Mutational analysis of a minibinder designed against an Actinomycetota carrier domain

The target was a carrier domain-containing protein from Actinomycetota.

Target sequence: MANVDSSVDESVKEAVTEALALDDDEVTMESTLMNDLGAESIDLLDILFRIEKSTGVKIEASDLGDYIQGGIPDDEFSDDSEVITAKGAEHLAKIMPQLDPSDVEGSVKADEVIGLFTVQNLVDLVKSRANRAA

Starting minibinder sequence: QEEEEEARAVFEELFAPKVQRLASRRGRFPSSAEEISFLIDLFRRLFRRFLSIQSGGGLFGREFRRQIRRYRRRR

Structure prediction before any mutation:
Amino acid sequence: MANVDSSVDESVKEAVTEALALDDDEVTMESTLMNDLGAESIDLLDILFRIEKSTGVKIEASDLGDYIQGGIPDDEFSDDSEVITAKGAEHLAKIMPQLDPSDVEGSVKADEVIGLFTVQNLVDLVKSRANRAA
Amino acid sequence: QEEEEEARAVFEELFAPKVQRLASRRGRFPSSAEEISFLIDLFRRLFRRFLSIQSGGGLFGREFRRQIRRYRRRR
């Protein structure tokens, strides 16, 4: 019953908590790193570093960006005004299941997507990379 | 080079508030040799990652280049 997945959950939550100087009870799996918890870009780098230290899973910041964009070319992921396209929204809903693609398409700018990224989304990424490397 | 020096200045502006937030949790600024060494190591590791984002494409590369453009406009 118990498995390594719960250890990743705790490691990621601790990395977030420590990087942002928060209390343990302020961080939930549903918390958005930036919009809810106040993370800035430098804090995301710190979080990824702490996750590597605790789990052995190395995630570069470019890997996070690539994960979010899913290999979709810039001009197909967002339009000339940087607003997420239907193709981008469909992909985002797959990796961020809390999102409704109809709420994202035409409404969310590419640079705002990271603000919707949750602790759970980060845990899923870490688990994905851990299972692949194992 | 000049671009790396500029990137370092931008990174320092981002890092200082982060140190302040960490100090607030502790109720004081770091002062021991161990605490200062930790911050220096943290700065170096995060700066290296910051540089790799700046030179890359995609979502994070565009965001960090915007930060550099904002820095230039303030100077």

All structures and changes in binding described here were computational predictions, and none was measured experimentally.

The first variant carried L46R, in helix 2 of the binder. The starting design could not be placed reliably on the target, so the original leucine had no assignable partners. The mutation was predicted to impair binding. The variant also lacked a dependable pose, which left no contacts to explain the loss, although an arginine is generally costly where a leucine would be buried.

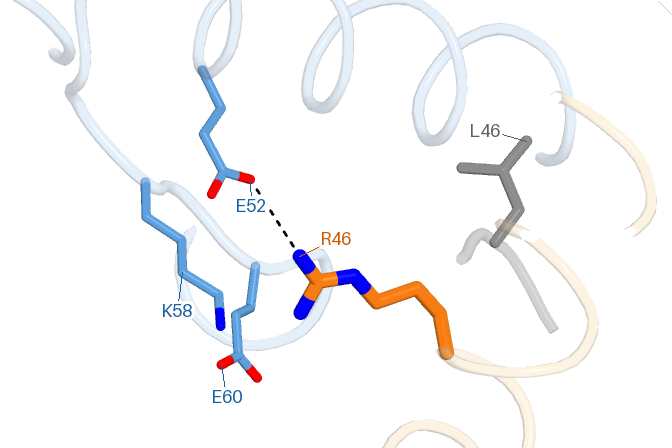
L46R near target E52, K58 and E60, with the earlier binder superimposed on the new pose, the old side chain in gray, the new one in orange and target residues in blue. Dashes in these pictures mark polar contacts in a single prediction; the discussion ignores those that don't recur across predictions.

R25F replaced an arginine in helix 1, likewise without known partners, with an aromatic residue. The modelled interaction became weaker. The placement of the binder remained uncertain, and the cause could not be traced to any contact.

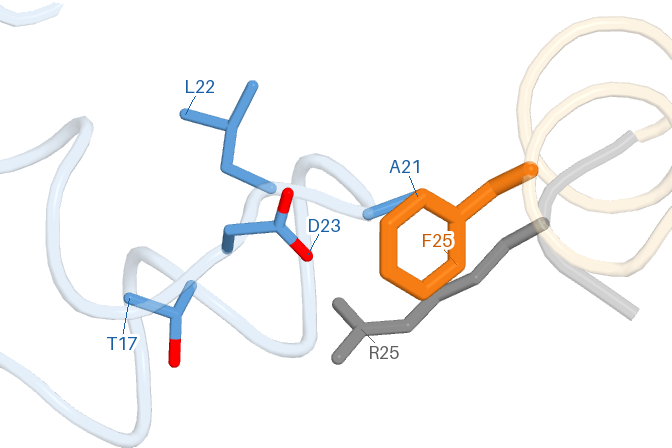
R25F with target T17, A21, L22 and D23.

In helix 3, L59I exchanged another residue of undefined contacts for its β-branched isomer. This was predicted to be neutral, and the starting sequence was retained. The isoleucine did rest against target I68, but this hydrophobic contact brought no evident advantage.

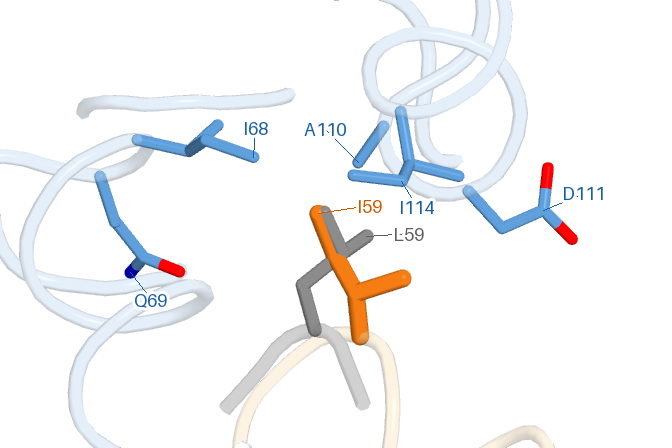
L59I with target I68, Q69, A110, D111 and I114.

R25L returned to the helix 1 arginine, still unplaced on the target, with an aliphatic side chain. The result was a predicted loss, again without a reliable pose. Since both phenylalanine and leucine had fared worse, the charge or polarity of arginine may have mattered at this position.

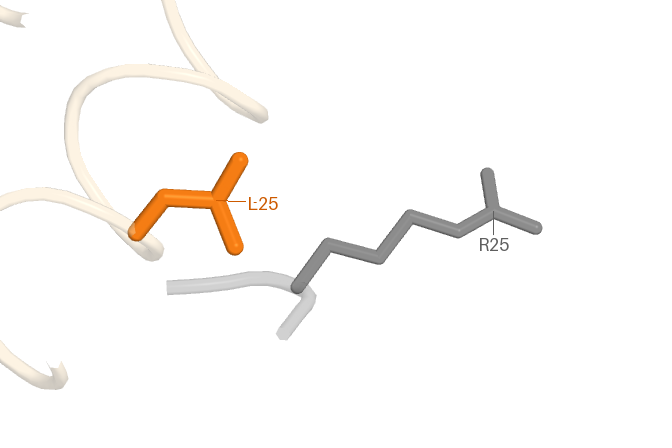
R25L, with the earlier binder superimposed on the new pose and no target residue close enough to be drawn.

L42N put a small amide in place of a helix 2 leucine whose partners were also unknown. Predicted binding was essentially unchanged, and the mutation was not kept. With neither sequence docked convincingly, the comparison revealed little about this position.

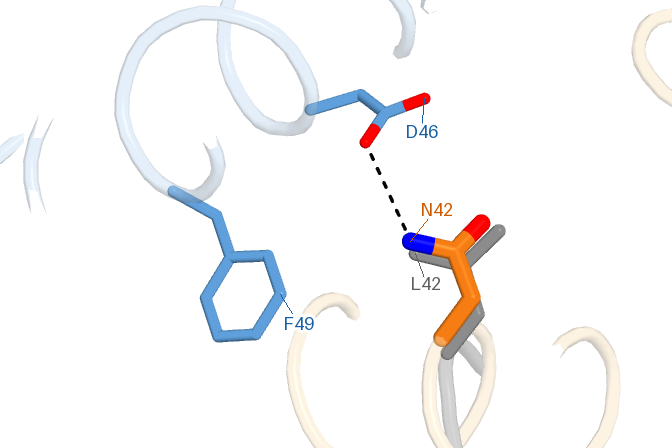
L42N with target D46 and F49.

E63I removed a negative charge from helix 3, where the glutamate had no established contacts. The mutation was predicted to improve binding, and this variant became the best design so far. The new isoleucine packed against target D111 and I114, and contacts could now be assigned elsewhere along the binder. A glutamate here would probably have been repelled by D111, whereas isoleucine avoided that penalty and offered a nonpolar surface to I114.

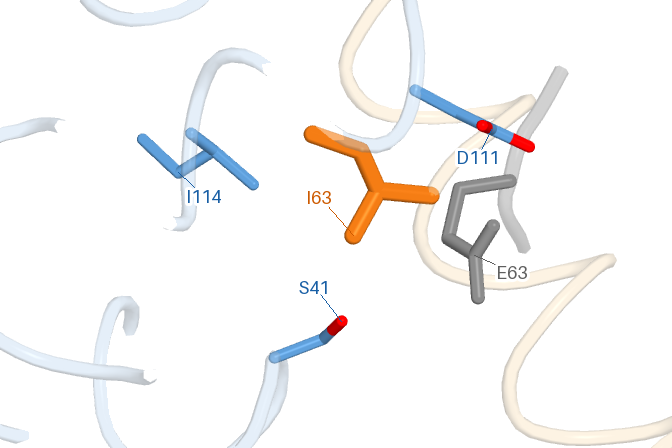
E63I with target S41, D111 and I114.

On this background, F64L shrank the adjacent helix 3 phenylalanine, which lay against target S41 and L45. There was no appreciable predicted change, and phenylalanine was retained. The leucine only grazed S41. Elsewhere, binder R25 gained contact with target L22, while binder R66 lost its salt bridge to target E112. These changes may have balanced out, or the packing of the ring may have contributed little in this pose.

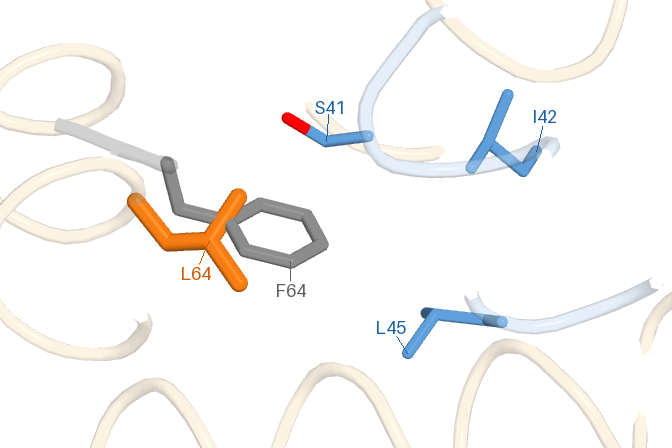
F64L with target S41, I42 and L45.

Q67F altered a helix 3 glutamine that packed against target E40 and S41 and hydrogen bonded to both the backbone and side chain of S41. Predicted binding was weaker, and the binder no longer adopted a well-defined pose. A phenyl ring cannot replace the hydrogen bonds of an amide, and it was probably a poor match for this polar part of the target.

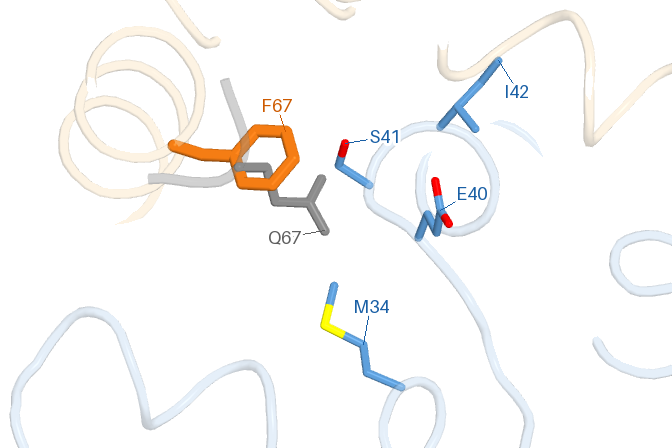
Q67F with target M34, E40, S41 and I42.

I68A truncated the next residue of helix 3, an isoleucine with no consistent target contact. The modelled interaction was about as strong as before, and the mutation was not adopted. The alanine also stayed clear of the target, consistent with a position outside the interface in this pose. The salt bridge from binder R66 to target E112 again disappeared without apparent cost.

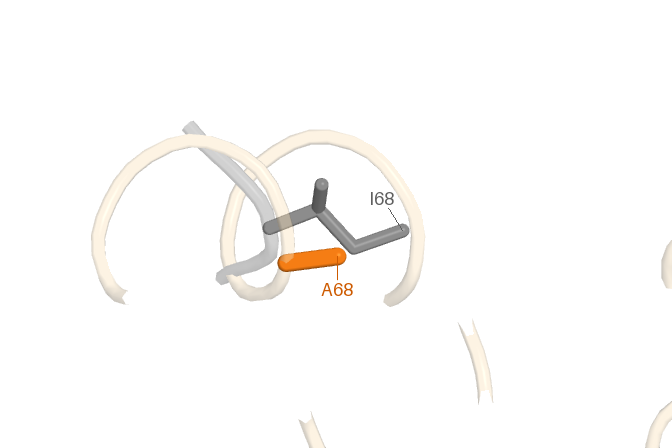
I68A, with no target residue close enough to be drawn.

L22Y+F64S changed two helices at once. Binder L22, in helix 1, had lightly brushed target A19, L20 and A21, while binder F64 had rested on target S41 and L45. The pair was predicted to be deleterious, and the pose became uncertain. Serine may have removed nonpolar bulk that leucine had still supplied at position 64, or tyrosine may have been too large at position 22, but the two effects could not be separated.

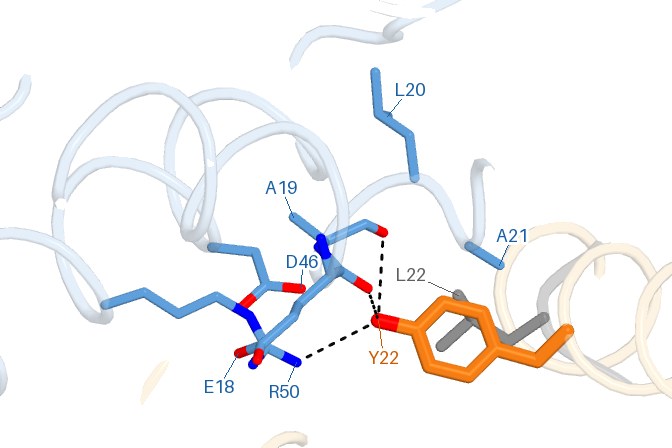
L22Y, from L22Y+F64S, with target E18, A19, L20, A21, D46 and R50.

E5A+R45H combined a mutation early in helix 1, where the glutamate had no persistent partner, with one in helix 2, where the arginine lay against target F49. Together they gave a predicted gain, and both joined E63I in the best design so far. Binder A5 remained away from the target, H45 kept the contact with F49, and binder L42 now also packed on that ring. The bridge from binder R66 to target E112 was lost. The compact histidine may have allowed helix 2 to settle more closely over F49, and alanine may have stabilized helix 1, but neither mutation was tested alone.

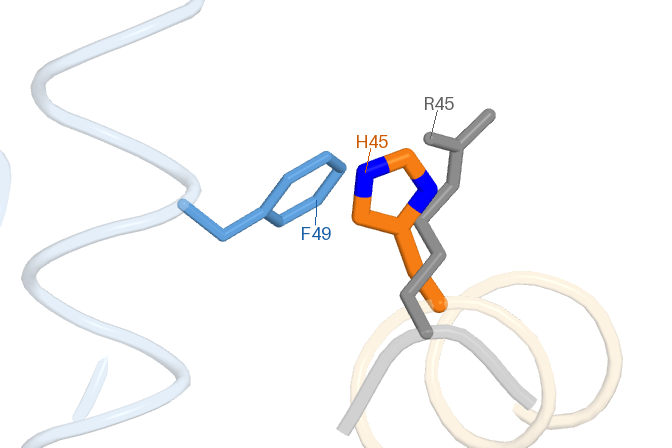
R45H, from E5A+R45H, with target F49.

F11Y+R25F modified two positions in helix 1. Binder F11 had packed against target I42. Binder R25 by then contacted target A21 and L22, donated a hydrogen bond to the A21 backbone and formed a salt bridge with target E26. Predicted binding was much weaker, and no reliable pose remained. Phenylalanine could make neither polar interaction of the arginine, in keeping with the earlier losses at position 25. The tyrosine hydroxyl may also have been unfavorable beside I42, so the size of the loss could not be attributed to either mutation.

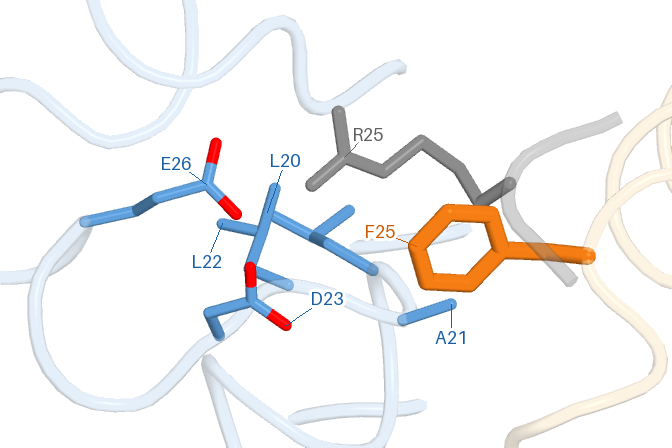
R25F, from F11Y+R25F, with target L20, A21, L22, D23 and E26, the variant being superimposed on the earlier design's pose.

K18V replaced a helix 1 lysine that formed salt bridges with target D43 and D46, hydrogen bonded to the backbone of target A19, and lay along target I42 and D46. The mutation was predicted to impair binding severely, and the binder lost its defined position. Lysine appeared well suited to this site because its hydrocarbon stem could cover I42 while its amino group reached the acidic residues. Valine had neither the length nor the charge to do so.

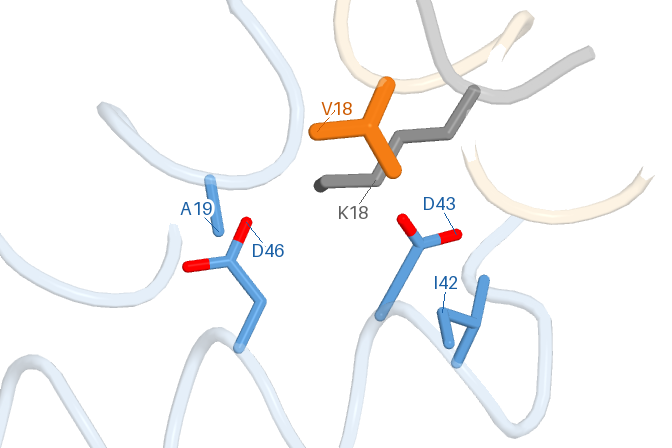
K18V with target A19, I42, D43 and D46.

One helical turn further on, R21N substituted an arginine that was also paired with target D43. The modelled interaction weakened. The asparagine made no lasting contact with the target, and binder R49 lost its packing against target L48. The short, neutral side chain presumably could not replace the salt bridge, further suggesting that this acidic patch favored long cationic partners.

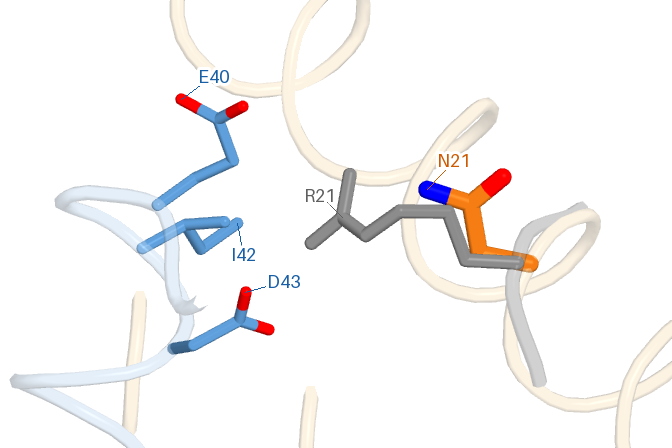
R21N with target E40, I42 and D43.

Y71D introduced an acid near the end of helix 3, where the tyrosine had made only glancing contact with target E40. A large gain was predicted, and the mutation was added to the best design so far. The aspartate packed against E40 and hydrogen bonded to the backbone and side chain of target S41. The wider interface also shifted. Binder L46 gained packing on target F49, binder R49 formed a salt bridge with target E60, and binder L59 made a backbone hydrogen bond to target D74. Meanwhile, binder L59 left target I68, and binder F60 left target L44 and L45. A short carboxylate is a good acceptor for serine hydroxyl and backbone amide groups, and these bonds, together with the rearrangement, apparently outweighed the nearby like charge of E40.

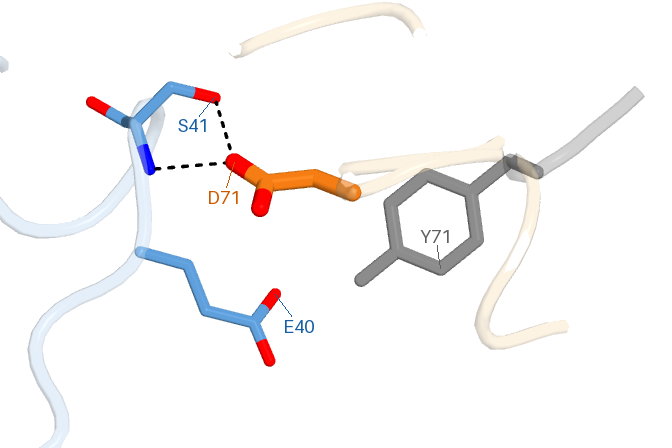
Y71D with target E40 and S41, the earlier binder being superimposed on the new pose.

I68A was then tested on the updated design, in which the isoleucine just reached target S41. This time the mutation was predicted to be strongly deleterious. The alanine retained a similarly marginal contact, so local interactions did not explain the result. Further away, binder L46, L59 and F64 lost contact with target F49, E82 and G65, respectively, while binder F50 gained packing on target L45 and binder R62 paired with target D74. The isoleucine may have supported the helical arrangement required by the newer pose, which would account for its being dispensable earlier.

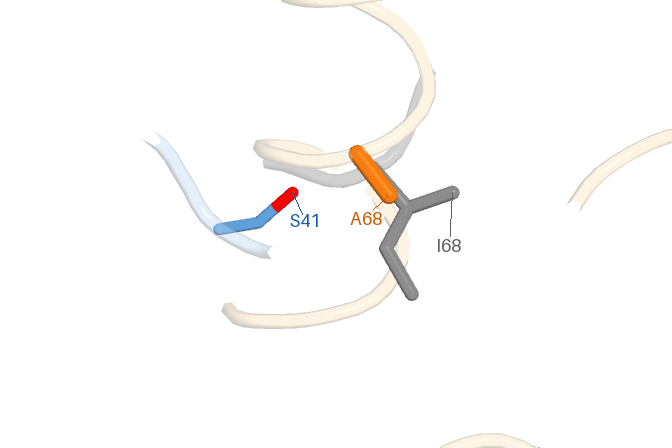
I68A in the design carrying Y71D, with target S41.

D71F exchanged the helix 3 aspartate, which lay close to the like-charged target E40 and hydrogen bonded to target S41, for an uncharged ring. The modelled interaction became far weaker. The phenylalanine found no steady partner. Binder F60 gained contacts with target A61 and L64, as did binder F64 with target S41, but binder L14 left target I42, binder L46 left target F49, and the backbone bond from binder L59 to target D74 was lost. Both aromatic residues had thus done much worse than aspartate, suggesting that compact hydrogen bonding to S41 mattered more than avoiding repulsion by E40.

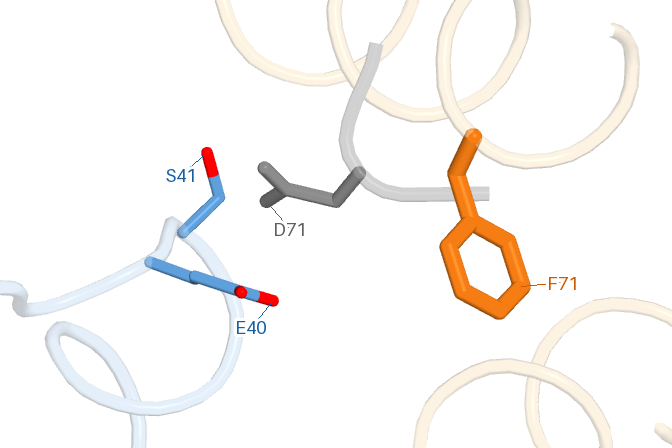
D71F with target E40 and S41.

L42Q+R49S made two mutations in helix 2. Binder L42 had packed on target F49. Binder R49 had lain against target L45 and L48, formed salt bridges with target E52 and E60, and hydrogen bonded to the backbone of target I59. The combination was predicted to be neutral and was not carried forward. The glutamine preserved the F49 contact and added a hydrogen bond to target D46, whereas the serine touched only L45. Binder F38 gained packing on target F49, R50 and K53, and binder F64 lost contact with target L64 and G65. The new interactions may have offset those lost, or the arginine may have contributed less than its contacts implied.

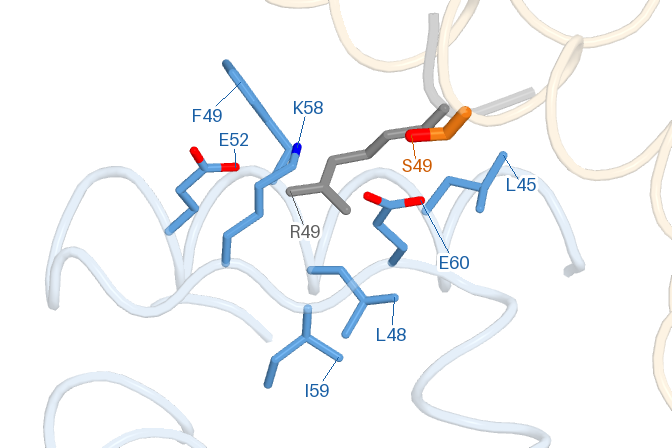
R49S, from L42Q+R49S, with target L45, L48, F49, E52, K58, I59 and E60.

The best design overall was therefore E5A+R45H+E63I+Y71D. Its predicted binding was much stronger than that of the starting design, and its interface was modelled with confidence.

Final minibinder sequence: QEEEAEARAVFEELFAPKVQRLASRRGRFPSSAEEISFLIDLFRHLFRRFLSIQSGGGLFGRIFRRQIRRDRRRR

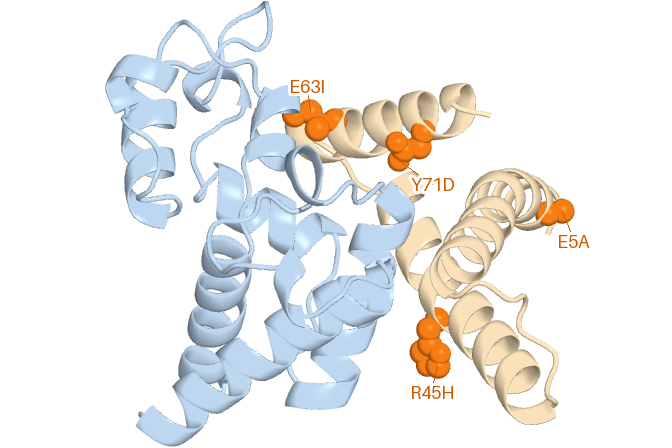
The final complex, with the target in pale blue, the binder in pale orange and side chains that differ from the starting design as orange spheres.

Taken together, the predictions favored a binder that covered the target's exposed hydrophobic residues and met the surrounding acids with long, basic side chains. In helix 1, binder F11, L14 and F15 enclosed target I42, while K18 paired with target D43 and D46, and R21 with target E40 and D43. Shortening and neutralizing either basic residue was disfavored, as were hydrophobic replacements for R25. In helix 2, binder L42, H45 and L46 covered target F49, and I53 contacted target L45 and A61. Arginine was disfavored at position 46 in the starting design, whereas polar replacements at 42 and 49 were tolerated when made together.

In helix 3, binder L59, F60 and F64 supplied nonpolar packing across a surface that included target L64, I68 and F77. Binder R62, R66, R70, R74 and R75 formed salt bridges among target E40, E82 and D111, although none of these arginines was mutated. The predictions preferred a nonpolar residue to an acid at position 63, beside target D111, and a small hydrogen bond acceptor at position 71, facing target S41, even at the price of a nearby like charge. They argued against aromatic residues at positions 67 and 71 and, once D71 was present, against truncating binder I68, despite its minimal contact with the target.